Designing an antibody Fv against SepF

This site on the bacterial cell division protein SepF poses a problem of mixed chemistry. Its helices, strands and loops place greasy side chains beside charged ones and exposed backbone. Covering a greasy patch is usually favourable, but stripping water from a polar neighbour has a cost, and a binder has to balance the two.

The target sequence is: MSLFNKKNNEPVSDIGFDALKFFRVSDSSKIYEYAEEIMHRVPIVINLSDCLITEANEVLLFLTGVLYACDGEIVKIQDKIYLMAQKSDLNGPTLKRFISEYSSKK

The starting Fv is: VH: EVQLVQSGAEVKKPGESLKISCKGSGYTSTSSDDGWVRQMPGKGLEWMGIISNDKSKRRYSPSFQGQVTISADKSITTAYLQWSSLKASDTAMYYCARTDQNDPISALHWGQGTLVTVSS VL: DIVMTQTPLSSPVTLGQPASISCRSSQSFLFAPLYLLFYWLQQRPGQPPRLLIYEVSNRASGVPDRFSGSGAGTDFTLKISRVEAEDVGVYYCMQAMQAPFTFGGGTKVEIK

The predicted pose of the binder on its target:
């Protein structure tokens, strides 16, 4: 994030809801696309409802490795639905609100 | 209560075909994956493969790829395991195991088993 | 394939004494931050397997609290704090993190 909010140093926008990308995943064929989004500081929401459990596990294992390398975190929003983002963005108000509003609770 | 009920024991000759079944009941889940496990006489457990309940996806253990066919009928919550040509080495107990994608951890249920005996 | 190696192969135990079963995986599960699909199963003589422990350490419904599971990485343990006659059978570890799903070779618990 930029240290400046001056006019001639235009502020870097915080992550907004429109910055989230949503993927309904049916297999691991596009797994590098999801990794690229994470690496480019794009928060993603992965819906694994269409995956066989073996494929879901492969996707989760790979992407949690990418998150580890990028100082990111995974958050379970609902069964089979996960938010993946860098920790700095997860600590921001936008993603905290998203998690608060859309997480299933016990 | 969730129950998996398998078809009865089979006595077959080498070269014959066979299809055994596993029917679920008591489920409130919207989806499930069905696995098959072999236990040869006096031996441990071997995972054979898994199928989604909508029949769109399946995965076999490499040891069983091409040896059996796993299928399912979602409308009656039933999974199937079939051979086109049985061998004596197929003599074993076969279990189905079902996990729900909504609760994949605590919903690992096992059928009672189907004994398949293949001999001349 | 992930190889699951159980020790011991046989565990004769005096009634009321503890039993401990180890399972070692050929690959580490360090990159599974949500949950580990690691199970302990019990197969009593003449019965199908049943789920004892899920996610390494959680008892399945109806499993007595004398059963406990633990572990991380490559090393996992099932403990029975006081073996009862009904605990006789073969115990299997199972991983469902990567296909093909694999089982340990089994540990036979019996009363001596």
């Amino acid at each position: 994030m930029s240290l400046f909010n001056k006019k001639n140093n235009e502020p870097v926008s915080d992550i907004g809801f429109d910055a989230l990308k949503f993927f309904r995943v049916s297999d691991s064929s596009k797994i590098y696309e999801y990794a690229e989004e994470i690496m480019h500081r794009v928060p993603i929401v992965i819906n694994l409802s269409d995956c066989l459990i073996t494929e879901a596990n492969e996707v989760l294992l790979f992407l949690t490795g990418v998150l580890y390398a990028c100082d990111g975190e995974i958050v379970k929003i609902q069964d089979k639905i996960y938010l993946m983002a860098q920790k700095s963005d997860l600590n921001g108000p936008t993603l905290k609100r998203f998690i608060s509003e859309y997480s299933s609770k016990k | 209560e969730v129950q998996l009920v398998q078809s009865g024991a089979e006595v077959k000759k080498p070269g014959e075909s066979l299809k055994i079944s596993c029917k679920g009941s008591g489920y409130t889940s919207t989806s499930s994956d069905d696995g098959w496990v072999r236990q040869m006489p006096g031996k441990g457990l071997e995972w054979m493969g898994i199928i989604s309940n909508d029949k769109s996806k399946r995965r076999y253990s490499p040891s069983f790829q091409g040896q059996v066919t796993i299928s399912a009928d979602k409308s009656i919550t039933t999974a199937y395991l079939q051979w086109s040509s049985l061998k004596a080495s197929d003599t074993a107990m076969y279990y189905c195991a079902r996990t729900d994608q909504n609760d994949p951890i605590s919903a690992l249920h096992w059928g009672q088993g189907t004994l398949v005996t293949v001999s001349s | 394939d992930i190889v699951m190696t159980q020790t011991p192969l046989s565990s004769p135990v005096t009634l009321g004494q503890p039993a401990s079963i180890s399972c070692r995986s050929s690959q580490s599960f360090l990159f599974a931050p949500l949950y580990l699909l690691f199970y302990w199963l019990q197969q009593r003589p003449g019965q199908p397997p049943r789920l004892l422990i899920y996610e390494v350490s959680n008892r399945a419904s109806g499993v007595p609290d004398r059963f406990s599971g633990s572990g991380a990485g490559t090393d996992f343990t099932l403990k029975i704090s006081r073996v009862e006659a009904e605990d006789v059978g073969v115990y299997y570890c199972m991983q469902a993190m990567q296909a093909p799903f694999t089982f340990g070779g089994g540990t036979k618990v019996e009363i001596k």

HC and LC mark residues of the binder's heavy and light chains, and residues without either label belong to SepF. Numbering runs sequentially along each chain and follows no antibody scheme. All structures and binding effects here are computed predictions, and none was measured in a laboratory.

1. How would you characterise the impact of HC D33Q on the bound state? Result: It is predicted to be stabilised, and this variant becomes the current lead. In CDR-H1, HC Asp33 hydrogen-bonds to the backbone of Ile53. Glutamine keeps that bond, reaches the backbone of Cys51 too, and rests against Leu52 and Ile53, while LC Tyr35 picks up Leu60. A longer amide that both donates and accepts hydrogen bonds probably suits this exposed backbone.

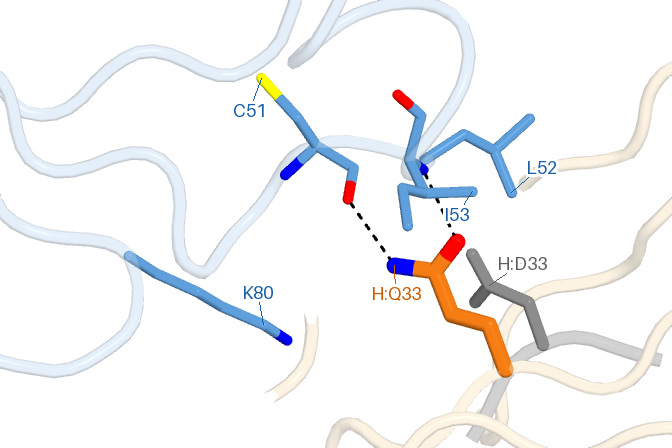
HC D33Q is shown beside Cys51, Leu52, Ile53 and Lys80, with the old side chain gray, the new one orange and target residues blue. Throughout, dashed lines are the polar contacts of just the one model drawn; the text goes by what most predictions agree on, which may be fewer bonds.

2. Does LC A96E help or hurt? Result: It hurts predicted binding, so the current lead stands. This CDR-L3 residue bonds to Asn57 through its own backbone, whichever side chain it carries. Glutamate adds no contact, and LC Gln98 loses its hold on Leu61. A charge without a partner may be the problem.

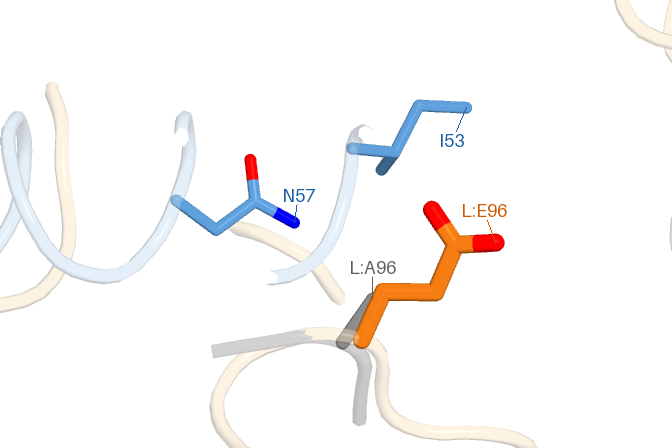
LC A96E is shown with target Ile53 and Asn57.

3. Would a variant with HC Q101R, LC F31M and LC L34I outcompete the current lead for the target? Result: Plausibly not; they look evenly matched in the prediction, and the changes are dropped. HC Gln101 in CDR-H3 only skims SepF, whereas arginine lies against Lys80, bringing like charges together. In CDR-L1, LC Phe31 packs against Tyr68 but methionine merely brushes Leu61 and Thr64, and LC Ile34 gives up the leucine's contact with Ile74. The contacts do not explain why these apparent losses cost so little.

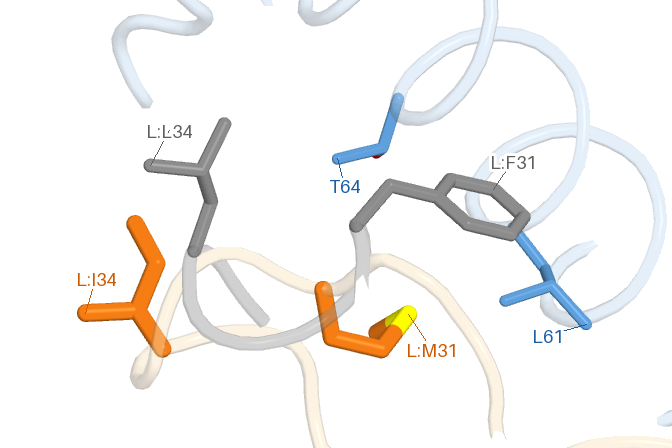
LC L34I and LC F31M are shown with target Leu61 and Thr64, the old binder laid onto the new pose.

4. What does LC L37D do to the bound state? Result: The modelled complex is destabilised, and leucine stays. LC Leu37 in CDR-L1 leans on Asn57, and aspartate replaces that packing with a hydrogen bond. The new bond probably fails to repay the cost of taking a carboxylate out of water.

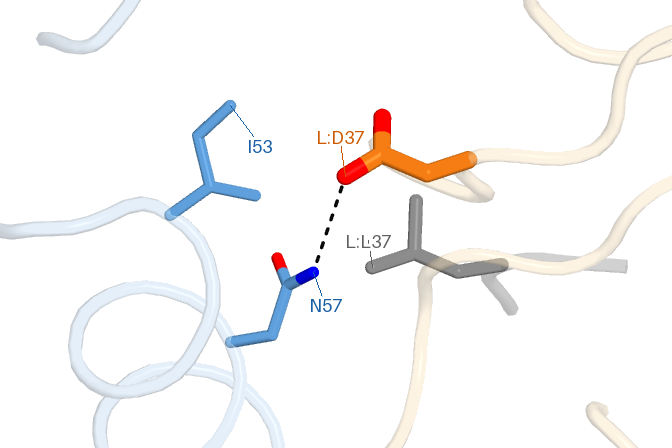
LC L37D appears beside target Ile53 and Asn57.

5. Does LC F31N help or hurt? Result: It is predicted to hurt badly and is discarded. LC Phe31 sits against Tyr68, but the asparagine variant cannot be placed reliably on SepF, so its contacts are unknown. Since methionine is tolerated here in round 3, albeit alongside other changes, losing nonpolar character seems a likelier cause than losing the ring.

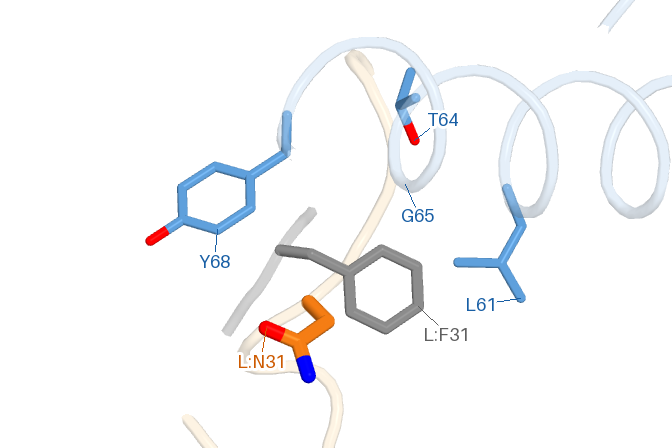
LC F31N is shown with target Leu61, Thr64, Gly65 and Tyr68.

6. Would the HC I105L variant outcompete the current lead? Result: Plausibly not; predicted binding is about equal, and isoleucine remains. This CDR-H3 side chain grazes Lys76 before the change and Tyr82 after it, while LC Tyr35 trades Leu60 for Ile74. Reshaping such a marginal contact appears to matter little.

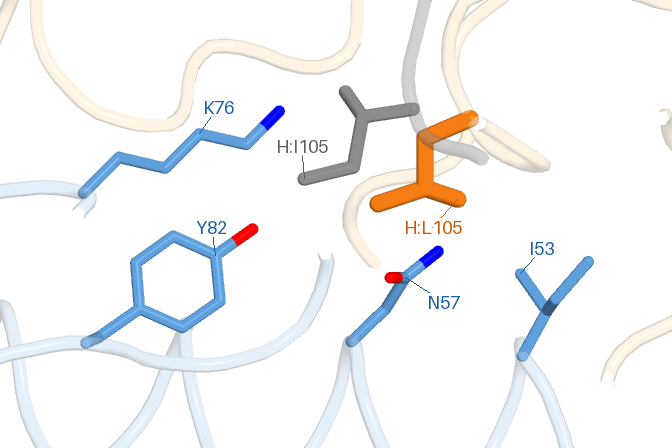
HC I105L appears with target Ile53, Asn57, Lys76 and Tyr82.

7. How does HC Q33E affect the bound state? Result: It is computed to be destabilised, so glutamine is retained. Glutamate still touches Leu52 and Ile53 and bonds to the Ile53 backbone, but the bond to Cys51 disappears. A salt bridge gained between HC Lys57 and Glu55 does not rescue it. Glutamate has glutamine's reach yet, like aspartate, cannot donate a hydrogen bond, which suggests that the neutral amide matters more than length alone.

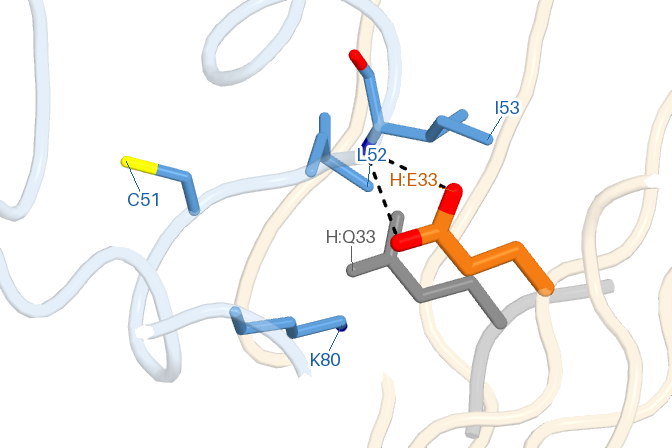
HC Q33E is shown beside target Cys51, Leu52, Ile53 and Lys80.

8. Does HC R58T help or hurt? Result: Neither, by prediction, and it is not carried forward. Both arginine and threonine make only glancing contact with Leu52 from CDR-H2. Elsewhere, LC Pro33 meets Tyr68 and LC Tyr35 hydrogen-bonds to Tyr82, without evident benefit.

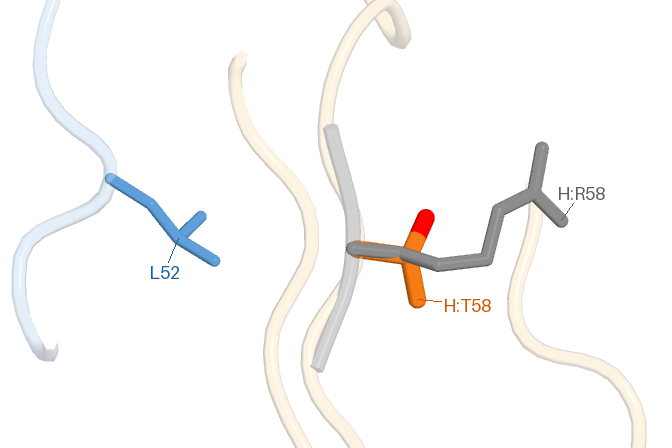
HC R58T is shown near target Leu52.

9. Would the LC F101R variant outcompete the current lead? Result: No, it is expected to lose by a wide margin and is set aside. LC Phe101 in CDR-L3 covers Ile53 and Thr54 on a target helix. With arginine, no dependable bound arrangement emerges. A flexible, charged side chain is probably a poor substitute for a flat, nonpolar face here.

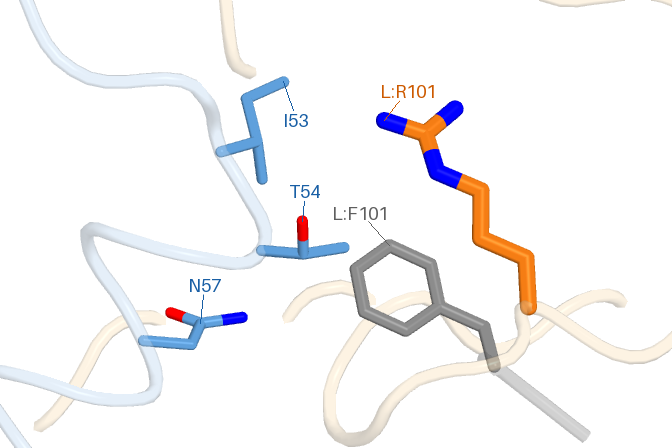
LC F101R appears with target Ile53, Thr54 and Asn57.

10. How would you characterise the impact of LC F31P on the bound state? Result: Its predicted stability is essentially unaltered, and phenylalanine stays. Proline preserves the packing against Tyr68, although LC Tyr35 lets go of Leu60 and LC Gln98 of Leu61. Set beside asparagine, this supports the idea that nonpolar character counts for more than size here.

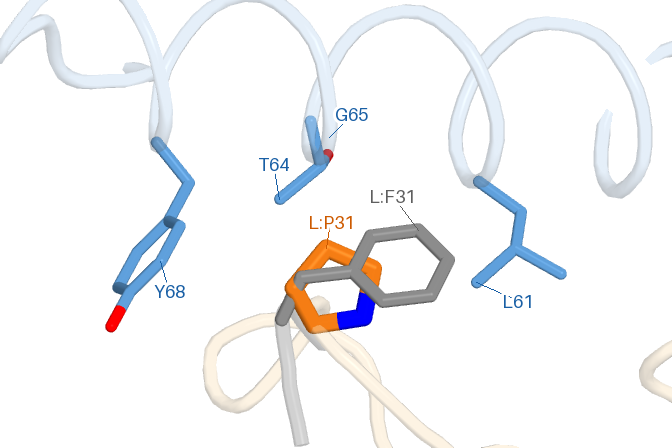
LC F31P is shown with target Leu61, Thr64, Gly65 and Tyr68.

11. Do HC R59D, LC F31L and LC A96E together help or hurt? Result: They hurt computed binding, and none is kept. HC Arg59 in CDR-H2 lies against Thr54 and forms salt bridges with Glu55 and Glu58. Aspartate offers only a hydrogen bond to Thr54, though HC Lys57 takes up Glu55. LC Leu31 touches Thr64 in place of Tyr68, LC Glu96 keeps its backbone bond to Asn57, and LC Gln98 again loses Leu61. Reversing a charge beside acidic residues looks costly, but LC A96E is unfavourable by itself, so the blame cannot be apportioned.

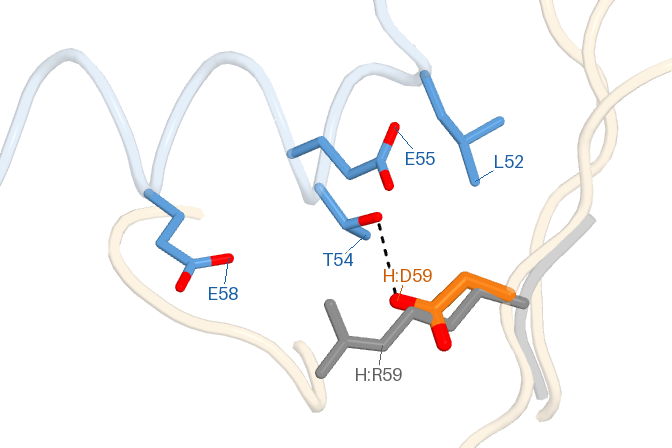
HC R59D appears beside target Leu52, Thr54, Glu55 and Glu58.

12. Would the HC Q33W variant outcompete the current lead? Result: No, it is predicted to lose heavily, and glutamine remains. HC Gln33 fits closely along Cys51, Leu52 and Ile53, whereas the tryptophan variant has no trustworthy placement. The rigid indole is probably too bulky, and it cannot reproduce the amide's hydrogen bonding.

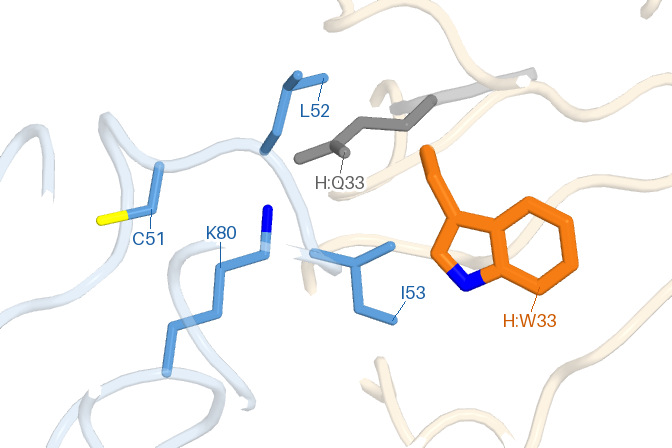
HC Q33W is shown with target Cys51, Leu52, Ile53 and Lys80, the variant laid onto the earlier design's pose.

13. What does LC P33I do to the bound state? Result: The modelled complex is stabilised, and this variant becomes the current lead. LC Pro33 in CDR-L1 has no lasting contact with SepF, while isoleucine settles against Ile74 and Tyr82 on the strands. The binder shifts, bringing LC Leu34 onto Leu61 as LC Tyr35 leaves Leu60 and LC Gln98 leaves Leu61. The new hydrophobic packing is a likely cause, although freeing the loop from proline's constraint may contribute.

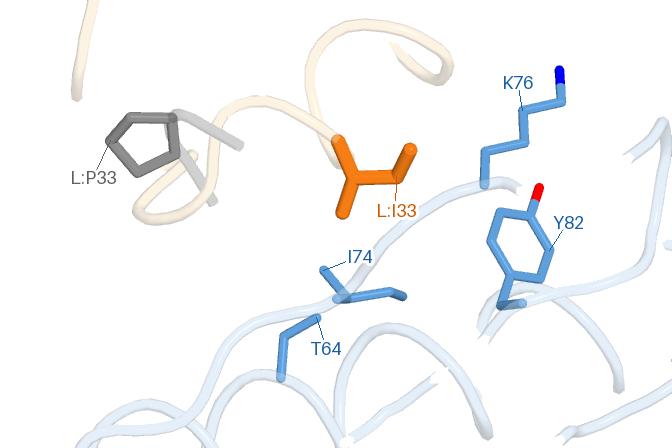
LC P33I is shown with target Thr64, Ile74, Lys76 and Tyr82, the old binder laid onto the new pose.

14. Do HC N102S, LC M97L and LC F101W together help or hurt? Result: They help predicted binding, and all three join the current lead. Each keeps its predecessor's partners: HC Ser102 brushes Asp79, LC Leu97 rests on Leu61, and LC Trp101 covers Ile53 and Thr54. The new hydrogen bonds come from unchanged HC Asp103 in CDR-H3, which reaches Tyr82, the backbone of Lys80 and, through its own backbone, Lys76. Snugger packing or a better seated loop could be responsible, but no single change can take the credit.

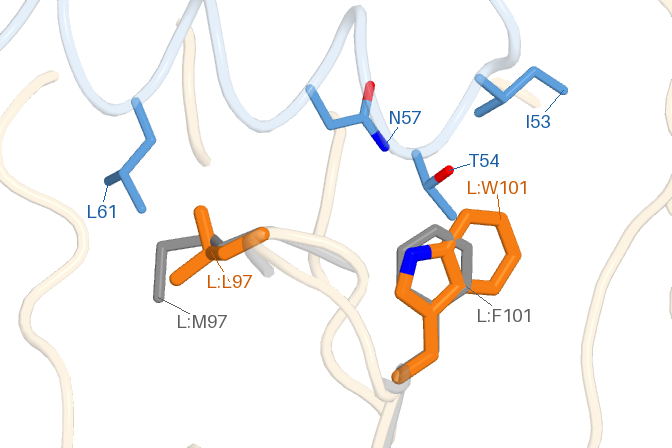
LC F101W and LC M97L appear with target Ile53, Thr54, Asn57 and Leu61.

15. Would a variant with HC D100A, HC D103G and LC W101S outcompete the current lead? Result: No, it is expected to fall far behind and is dropped. HC Ala100 loses a faint contact with Ile53. HC Gly103 only grazes Asp79, forfeiting the aspartate's hydrogen bonds and its salt bridge with Lys80. LC Ser101 no longer covers Ile53 and Thr54. Elsewhere, HC Thr99 gains Ile53 and LC Gln98 loses Glu58. Removing both a polar network and an aromatic contact plausibly explains the drop, though their shares are unknown.

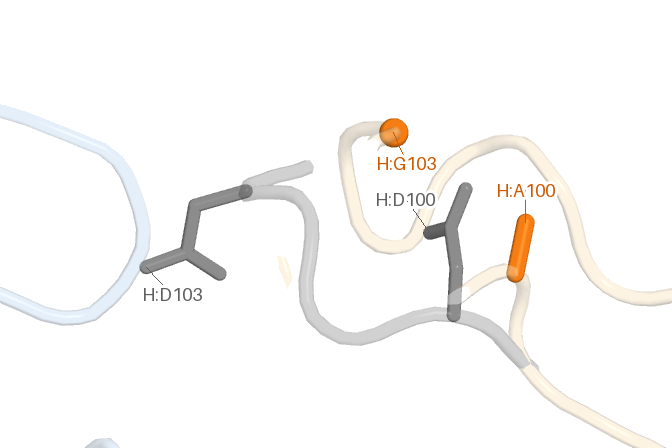
HC D103G and HC D100A are shown with the old binder laid onto the new pose and no target residue near enough to draw.

16. How do HC K57M, HC D103W and LC L97H affect the bound state? Result: It is predicted to be destabilised, and the current lead stands. In CDR-H2, HC Met57 touches Cys51 and Leu52 but lacks the lysine's bonds to the backbones of Ser26 and Asp50. HC Trp103 packs against Ile53, Ala56 and Lys80 and keeps its backbone bonds to Lys76 and Asp79, yet loses the aspartate's polar links to Lys80 and Tyr82. LC His97 still meets Leu61. Farther off, HC Lys55 pairs with Asp50 and LC Leu34 reaches Ile74, while LC Phe31 loses Thr64, Leu67 and Glu73. Added packing seems not to replace well-aimed polar bonds, although no change is isolated.

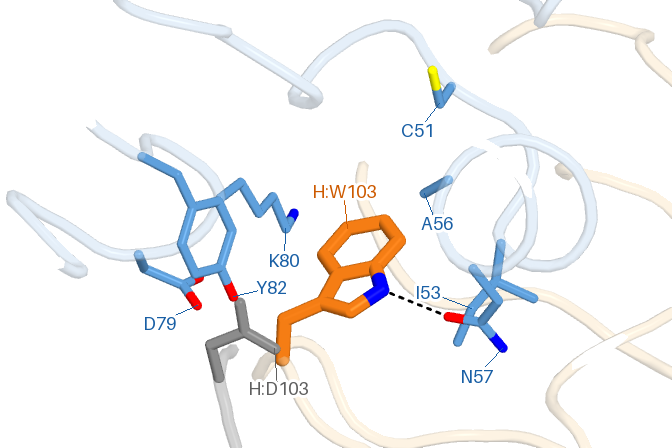
HC D103W is shown among target residues including Ile53, Ala56, Asp79, Lys80 and Tyr82.

17. Does LC L36T help or hurt? Result: Neither, as modelled, so leucine stays. LC Leu36 in CDR-L1 just reaches Tyr82, and threonine makes no persistent contact. LC Ile33 gains Thr64 and LC Leu34 gains Ile74 and Tyr82, while HC Ile50 loses Leu52 and LC Phe31 loses Thr64 and Leu67. These rearrangements may simply cancel.

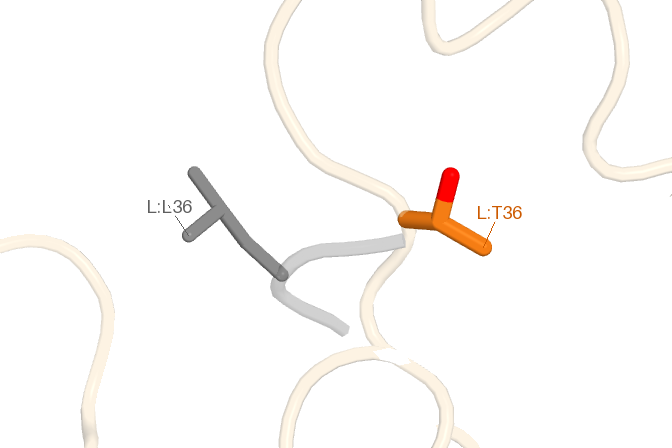
LC L36T is shown with the old binder laid onto the new pose and no target residue close enough to appear.

The best design overall comes from round 14 and carries HC D33Q, HC N102S, LC P33I, LC M97L and LC F101W. It is predicted to bind far better than the starting Fv, with moderate confidence in the modelled interface.

Its sequence is: VH: EVQLVQSGAEVKKPGESLKISCKGSGYTSTSSQDGWVRQMPGKGLEWMGIISNDKSKRRYSPSFQGQVTISADKSITTAYLQWSSLKASDTAMYYCARTDQSDPISALHWGQGTLVTVSS VL: DIVMTQTPLSSPVTLGQPASISCRSSQSFLFAILYLLFYWLQQRPGQPPRLLIYEVSNRASGVPDRFSGSGAGTDFTLKISRVEAEDVGVYYCMQALQAPWTFGGGTKVEIK

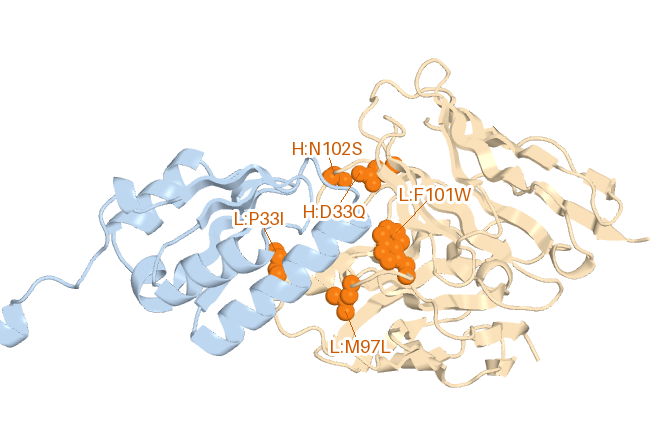
The final complex is shown with SepF pale blue, the binder pale orange and side chains that differ from the start as orange spheres.

So what does SepF want from a binder? Around Cys51 to Thr54, the predictions favour a neutral amide at HC 33 to pair with exposed backbone, and an aromatic ring at LC 101 to cover Ile53 and Thr54. Across Leu61, Tyr68, Ile74 and Tyr82 they favour nonpolar partners: isoleucine at LC 33, a hydrophobic residue of fairly flexible size at LC 31 and, less certainly, leucine at LC 97.

At the charged parts of the site, they favour keeping HC Arg59 opposite Glu58, HC Asp103 beside Lys80 and Tyr82, and HC Lys57 against the backbones of Ser26 and Asp50, although this evidence comes from combined changes. Swaps at the fringe, at HC 58, HC 105 and LC 36, make little predicted difference. The things to avoid are acids at LC 37 and LC 96 near Asn57, an acid or a bulky ring at HC 33, a small polar residue at LC 31, and a charged or probably a very small residue at LC 101.